The target is the addiction module toxin RelE from Roseateles, a member of a family of bacterial toxins normally held in check by a partner antitoxin. Its binding site combines a strand near the N-terminus with the neighbouring helices.

Target sequence: MSAQRSLEWSPRALAVYDRFIDELSTANPIAAEEFNDEVFERLSMVLTFPNLYRESSRVAGVREMVVRPNYFIVYRLTRTKVRILNFEHTRRNWPKPPRPSTVRRRK

The starting design is a 70-residue minibinder: QRRRRLRLFAERGDDGNLYVYDEKGEFLLTFSPDGSVTFTRKGILAARSNWAPFRAIYRAWARFLFYARR

Predicted structure:
């Protein structure tokens, strides 16, 4: 295909990520900038190398990208898109929605 | 120098999407009525350097969708 894939954030994944970055930025602005830079850099890599990360062993049809040892992004490939489905803490009860305690513990 | 701010310009399309551009007119990303956001590669590079201006537009768009869809 002639067109490169685009990156799509689902509404749910974007809401979780935005809240996380906002809370991290309040506590440590430099850390938030570094985290955001790493996330988007890796997503740029996935656009170039769609098979960079292996398929999930937990949920069929999706892939997991670990961001630092604490967080991972769940995404799906289509012919035209990398679709971000979730942003999760690595110790959460995924693929089920986690209880929202971890996101709120930041000070 | 990273103190230079990224300025974004948004335009609502006839299809209901919000199209976002940089100061040079480069298309960066689209906000959809369903709440999803689609980035071009140039949009990814811009968001990588500074999330804050995108967050401002995202939050305004989310608020708009909330009040428009009741």
């Amino acid at each position: 295909m002639s067109a490169q894939r685009s990156l799509e954030w689902s509404p749910r994944a974007l809401a979780v990520y935005d809240r996380f970055i906002d809370e991290l930025s309040t506590a440590n602005p430099i850390a938030a900038e570094e985290f955001n830079d790493e996330v988007f850099e890796r997503l740029s890599m996935v656009l170039t190398f769609p098979n960079l990360y292996r398929e999930s062993s937990r949920v069929a049809g999706v892939r997991e990208m670990v961001v630092r040892p604490n967080y991972f992004i769940v995404y799906r490939l289509t012919r035209t898109k990398v679709r971000i489905l979730n942003f999760e803490h690595t110790r959460r009860n995924w693929p089920k929605p986690p209880r929202p305690s971890t996101v709120r513990r930041r000070k | 120098q990273r103190r230079r701010r990224l300025r974004l310009f948004a335009e609502r399309g006839d299809d209901g999407n919000l199209y976002v551009y940089d100061e040079k007119g480069e298309f960066l990303l689209t906000f959809s009525p369903d709440g999803s956001v689609t980035f071009t590669r140039k949009g990814i590079l811009a968001a990588r350097s500074n999330w804050a201006p995108f967050r401002a537009i995202y939050r305004a768009w989310a608020r708009f969708l909330f009040y428009a869809r009741r």

On the target, the strand runs from Ser6 to Ser10, and the helical parts of the site stretch from Pro11 to Asp22 and from Asn36 to Thr48. The binder meets this surface with its fourth strand and its first and second helices. Each mutant is made from and compared with the template, meaning the best design so far. All structures and outcomes here are computed predictions, untested by experiment.

## Mutant 1: position 41

What happens on changing Arg41 to Thr in the binder's first helix? Predicted affinity is about the same, and the starting design remains the template. Threonine keeps the hydrogen bond that arginine makes to target Gln4, which suggests that a short polar side chain can do this job. Elsewhere, binder Arg55 gains a salt bridge to target Asp22, with no clear benefit.

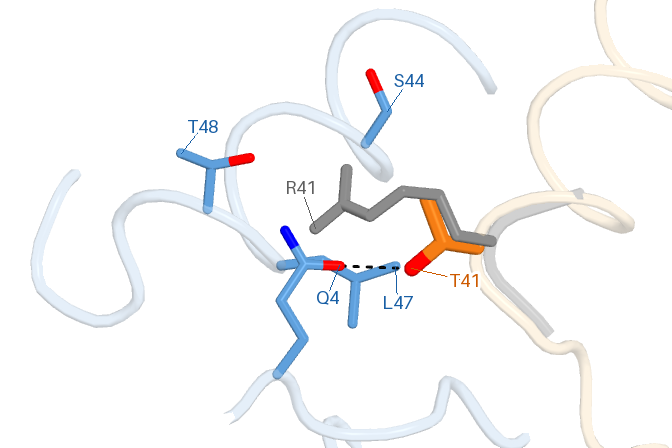
Arg41 to Thr, with the old side chain in gray, the new one in orange, and target Gln4, Ser44, Leu47 and Thr48 in blue. Dashes in these pictures mark polar contacts in a single prediction; the discussion ignores those that don't recur across predictions.

## Mutant 2: position 39

How does the binder respond to Phe39 to Trp in its fourth strand? It is predicted to bind worse, so the substitution is dropped. Both residues form a backbone hydrogen bond with target Leu7 and rest against Leu7, Trp9 and Phe40. Binder Ser36 gains a hydrogen bond to target Glu8, while binder Arg48 loses its salt bridge to target Asp37. The larger ring may fit this hydrophobic patch less comfortably and disturb the surrounding interface.

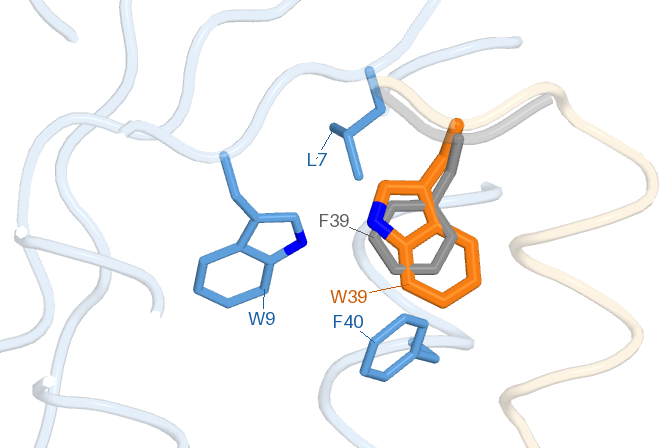
Phe39 to Trp beside target Leu7, Trp9 and Phe40.

## Mutant 3: positions 36 and 39

What if Ser36 to Glu and Phe39 to His are combined in that strand? The pair is expected to reduce affinity greatly and is not kept. In the template, binder Ser36 touches target Glu8 and Pro11, and binder Phe39 occupies the hydrophobic patch. The mutant cannot be placed reliably on the target. A polar histidine may suit the patch poorly, and glutamate may repel target Glu8, but their effects cannot be separated.

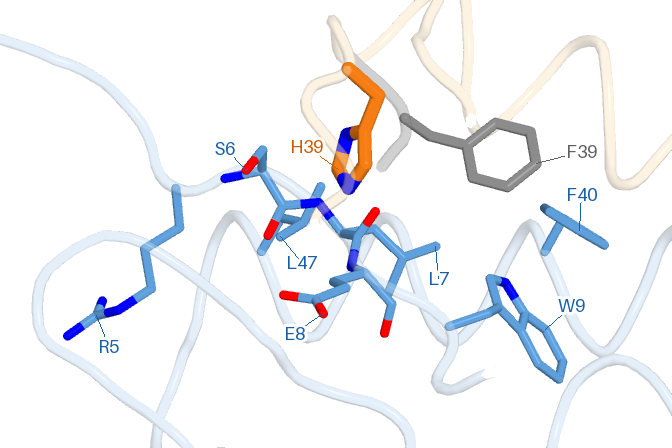
Phe39 to His, overlaid on the template's pose, near target Leu7, Trp9 and Phe40.

## Mutant 4: position 37

What does Val37 to Ala, also in the binder's fourth strand, do? It is expected to enhance affinity, and this mutant becomes the template. Alanine preserves the backbone hydrogen bond with target Trp9 but gives up valine's contact with target Leu14. Binder Arg59 now also lies against target Asp22. One reading is that valine crowds this spot, and a smaller side chain lets the surfaces settle together.

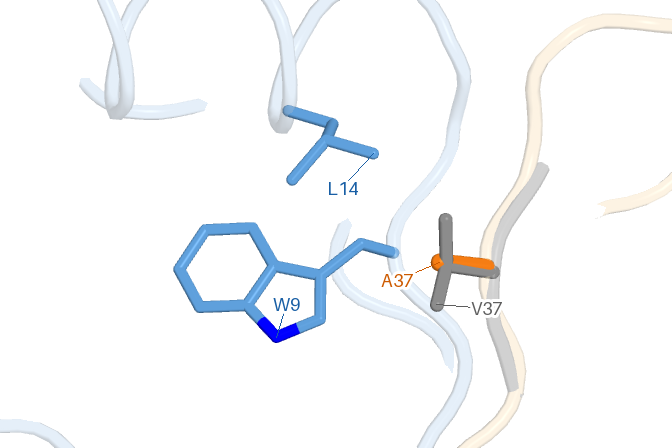
Val37 to Ala with target Trp9 and Leu14.

## Mutant 5: position 48

Does Arg48 to Asn, in the binder's first helix, alter binding? Little change is predicted, so the template stands. Arginine lies across target Asp37, Phe40 and Glu41, forming salt bridges with the acids. Asparagine still touches Phe40 and Glu41 and hydrogen bonds to the Glu41 backbone. Among other shifts, binder Arg3 picks up a salt bridge to target Asp37, which may help offset the lost charge.

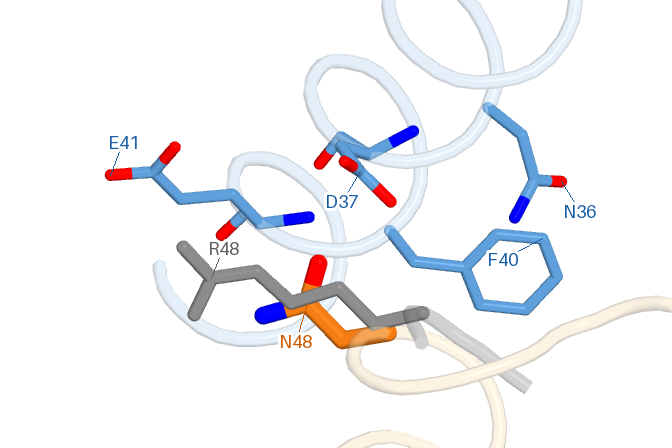
Arg48 to Asn facing target Asn36, Asp37, Phe40 and Glu41.

## Mutant 6: position 39

What is the effect of Phe39 to Arg in the binder's fourth strand? The mutant is predicted to bind far worse and is discarded. The template's phenylalanine nestles against target Trp9 and Phe40 while its backbone pairs with Leu7. With arginine, no dependable binding arrangement emerges. The likely cause is the cost of burying a charge among nonpolar side chains.

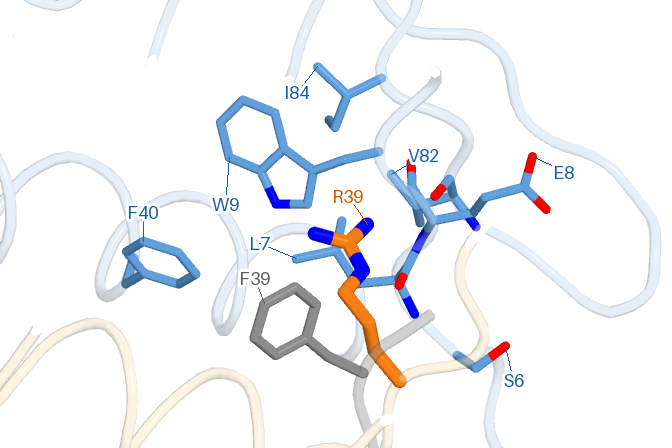
Phe39 to Arg, superimposed on the template's pose, with target Leu7, Trp9, Phe40, Val82 and Ile84.

## Mutant 7: positions 44 and 48

How do Ile44 to Arg and Arg48 to Lys act together in the binder's first helix? A large loss of affinity is expected, and neither is carried forward. Isoleucine sits among target Leu7, Phe40, Ser44 and Leu47. In the mutant the binder shifts: its Arg44 hydrogen bonds to the backbone of target Ser2, and its Lys48 meets target Phe49 instead of Asp37 and Glu41. Binder Phe39 also loses touch with target Phe40. A charge at the formerly hydrophobic position 44 is a plausible cause, though it is not tested alone.

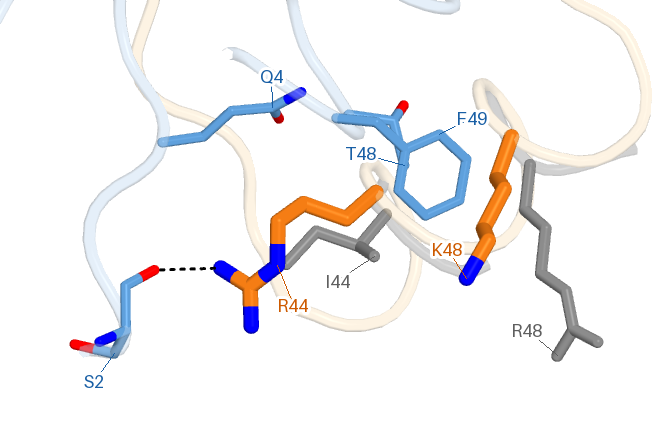
Ile44 to Arg and Arg48 to Lys, with the old binder overlaid on the new pose, near target Ser2, Gln4, Thr48 and Phe49.

## Mutant 8: position 48

What about Arg48 to Val in the same helix? Predicted binding is essentially unchanged, as is the template. Valine cannot form arginine's salt bridges but stays in contact with target Phe40 and Glu41. Meanwhile, the backbone of binder Ser49 hydrogen bonds to target Asp37, and binder Arg55 pairs with target Asp18. Taken with the asparagine result, this suggests that position 48 does not need a positive charge.

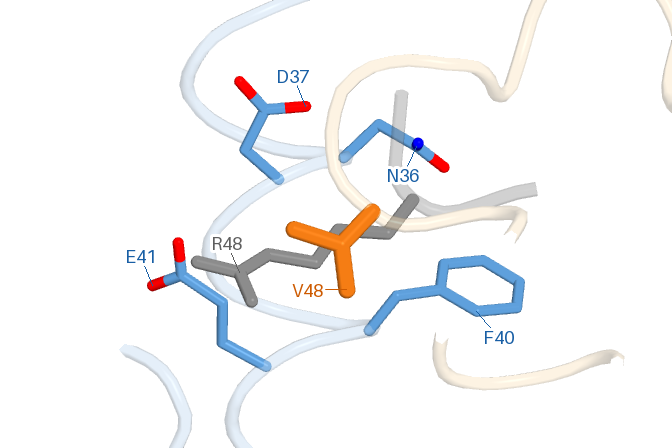
Arg48 to Val alongside target Asn36, Asp37, Phe40 and Glu41.

## Mutant 9: position 35

What follows from Gly35 to Gln in the binder's fourth strand? The mutant is predicted to bind about as well as the template, which keeps its glycine. Either residue only grazes target Pro11 and Leu14, so the added side chain appears to find little to hold. Binder Arg41 loses contact with target Leu47 at no evident cost.

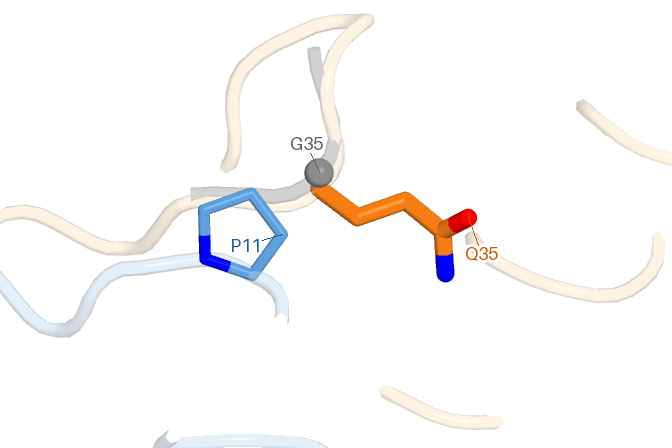
Gly35 to Gln near target Pro11.

## Mutant 10: positions 41 and 44

How does the binder fare with Arg41 to Asn and Ile44 to Tyr in its first helix? These substitutions are expected to reduce affinity sharply and are set aside. Arginine hydrogen bonds to target Thr48 and the Leu47 backbone, whereas asparagine merely brushes Gln4. Tyrosine retains isoleucine's contacts with target Phe40, Ser44 and Leu47 but loses Leu7, and binder Phe39 parts from target Phe40. The bulky ring may wedge the surfaces apart, although the lost hydrogen bonds could also matter.

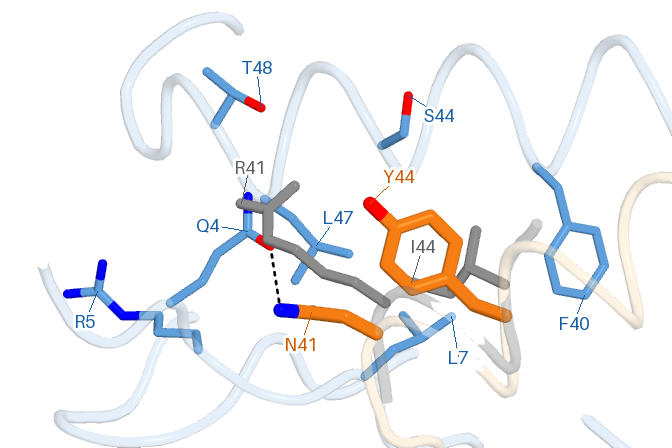
Arg41 to Asn and Ile44 to Tyr among target Gln4, Leu7, Phe40, Ser44, Leu47 and Thr48.

## Mutant 11: positions 3 and 35

What comes of pairing Arg3 to Lys, in a binder loop, with Gly35 to Ala in the fourth strand? Expected affinity holds roughly steady, and the template is retained. Lysine loses arginine's salt bridge to target Glu33 and hardly reaches that residue. Alanine, like glycine, only skims target Pro11 and Leu14. The loop's salt bridge may be dispensable, or a new one between binder Arg55 and target Asp18 may compensate.

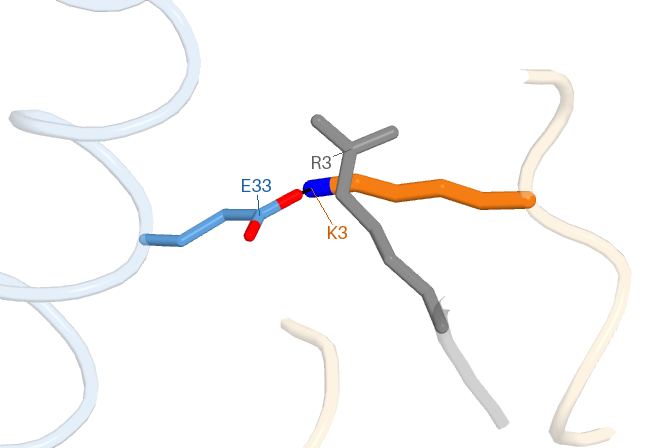
Arg3 to Lys near target Glu33, with the old binder superimposed on the new pose.

## Mutant 12: position 37

How does Ala37 to Glu in the binder's fourth strand affect binding? It is expected to reduce affinity, so alanine stays. The backbone hydrogen bond to target Trp9 persists, and glutamate reaches target Leu14 while binder Trp51 loses its contact there. Valine and glutamate both touch Leu14 and both fare worse than alanine, which points to limited room. Placing a charge beside leucine may add to the cost.

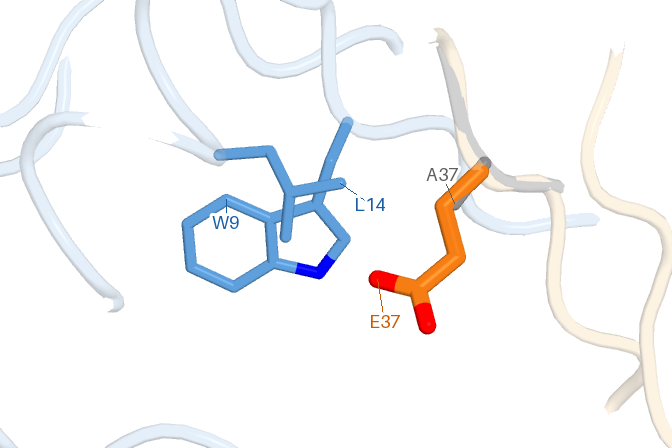
Ala37 to Glu next to target Trp9 and Leu14.

## Mutant 13: position 39

Where does Phe39 to Leu, in the same strand, leave the binder? Its predicted affinity is about level with the template's, and phenylalanine is kept. Leucine maintains the backbone pairing with target Leu7 and leans on that residue instead of Trp9 and Phe40. Some contacts elsewhere lapse, including that of binder Ile44 with target Phe40. Hydrophobic character and moderate size seem to matter more here than an aromatic ring.

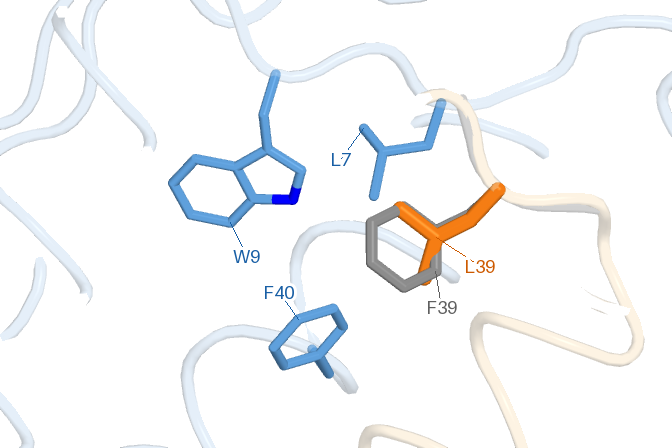
Phe39 to Leu with target Leu7, Trp9 and Phe40.

## Mutant 14: positions 44 and 51

What happens when Ile44 to Val in the binder's first helix joins Trp51 to Gly in its second? The mutant is predicted to bind better and becomes the template. Valine keeps isoleucine's contacts with target Leu7, Ser44 and Leu47, and exchanges Phe40 for Leu43. Tryptophan spans target Leu14, Tyr17, Ile21, Asn36 and Phe40, whereas glycine makes only glancing contact with Asn36.

Nearby, binder Arg55 moves from target Asp18 to Ile21, binder Arg59 settles against target Asp18, and binder Arg48 lets go of target Asp37. Removing bulk may let the helices seat more comfortably, but the contacts do not clearly explain the gain, and neither substitution can be credited alone.

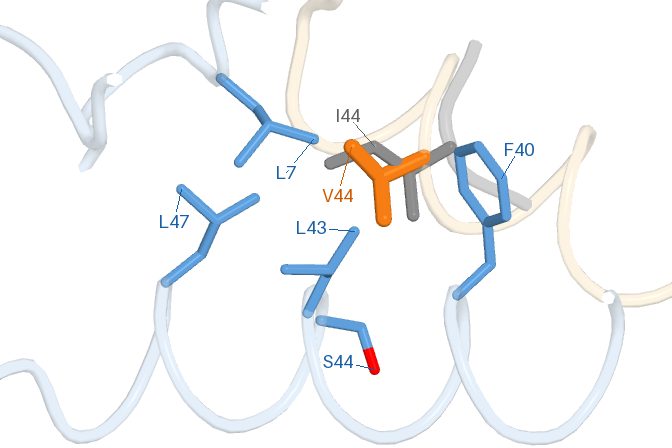
Ile44 to Val amid target Leu7, Phe40, Leu43, Ser44 and Leu47.

## Mutant 15: position 34

Does Asp34 to Tyr, in the loop before the binder's fourth strand, make a difference? No appreciable change in affinity is predicted, and the substitution is not adopted. Both side chains sit at the fringe of the interface, scarcely meeting target Pro11, which probably explains why such different chemistry is tolerated.

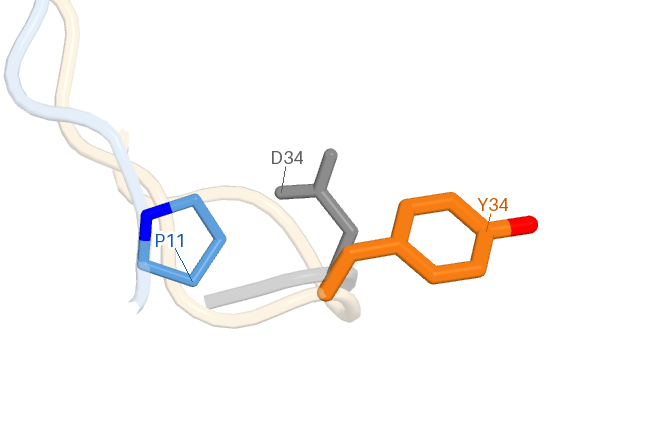
Asp34 to Tyr close to target Pro11.

## Mutant 16: position 41

What does Arg41 to Lys do in the binder's first helix? Binding is expected to stay much the same, so the template keeps arginine. Lysine likewise lies along target Leu47 and hydrogen bonds to Thr48, as might be expected of another long, positive side chain. It also touches target Gln4, and binder Val44 reaches target Phe40, without a clear advantage.

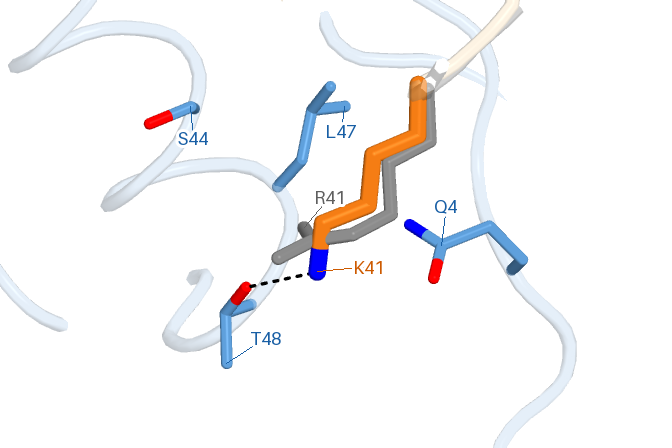
Arg41 to Lys beside target Gln4, Ser44, Leu47 and Thr48.

## Mutant 17: positions 35 and 41

What results from Gly35 to Pro in the binder's fourth strand together with Arg41 to Tyr in its first helix? Far worse binding is predicted, and the template is unchanged. Glycine only brushes target Pro11 and Leu14, while arginine engages target Leu47 and Thr48. The mutant's placement is too uncertain to assign contacts. Proline restricts the backbone and lacks an amide hydrogen, so it may distort the strand, but tyrosine could also be responsible.

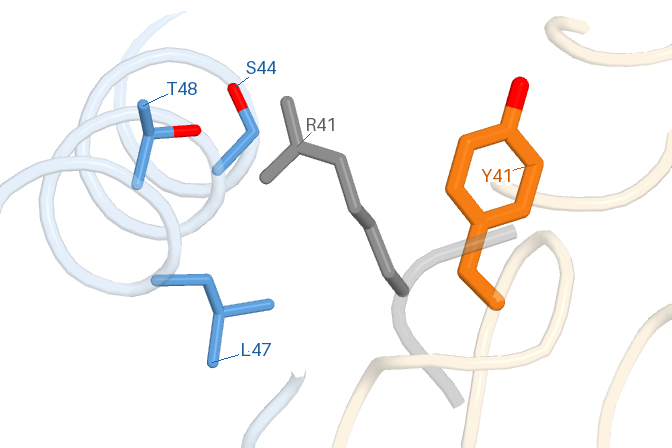
Arg41 to Tyr, overlaid on the template's pose, near target Ser44, Leu47 and Thr48.

## What this target wants from a binder

The best design is mutant 14, which carries Val37 to Ala, Ile44 to Val and Trp51 to Gly and is predicted to bind far better than the starting design. Its interface is modelled with confidence.

Final sequence: QRRRRLRLFAERGDDGNLYVYDEKGEFLLTFSPDGSATFTRKGVLAARSNGAPFRAIYRAWARFLFYARR

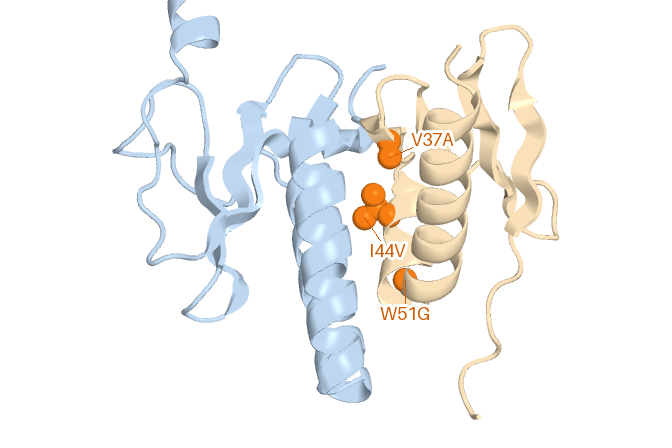
The final complex, with the target in pale blue, the binder in pale orange, and side chains that differ from the start as orange spheres.

The predictions favor a binder strand that pairs with the target's, with binder positions 37 and 39 making backbone hydrogen bonds to target Trp9 and Leu7. Position 37 does best with a small alanine. Position 39 suits phenylalanine or leucine, facing the patch of target Leu7, Trp9 and Phe40. Beside it, binder position 44 suits a compact, branched hydrophobic residue, and the best combination tried is valine there with glycine at 51.

Polar contacts surround this core. Binder Arg41 hydrogen bonds to target Thr48, the backbone of binder Ala47 bonds to target Asn36, and binder Arg59 forms salt bridges with target Asp18 and Asp22. Binder Arg55 and Tyr58 cover target Ile21 and Leu14, respectively, though positions 47, 55, 58 and 59 are never varied. In the templates tested, binder position 41 accepts threonine or lysine, and position 48 accepts asparagine or valine. Changes at the outlying positions 3, 34 and 35 bring no predicted gain.

The predictions argue against arginine or tryptophan at binder position 39 and against valine or glutamate at 37. Histidine at 39, glutamate at 36, arginine or tyrosine at 44, asparagine or tyrosine at 41, and proline at 35 also call for caution, although each appears only in a double mutant. Overall, the modelled interface appears to reward side chains that fit the available space more than those that simply make extra contacts.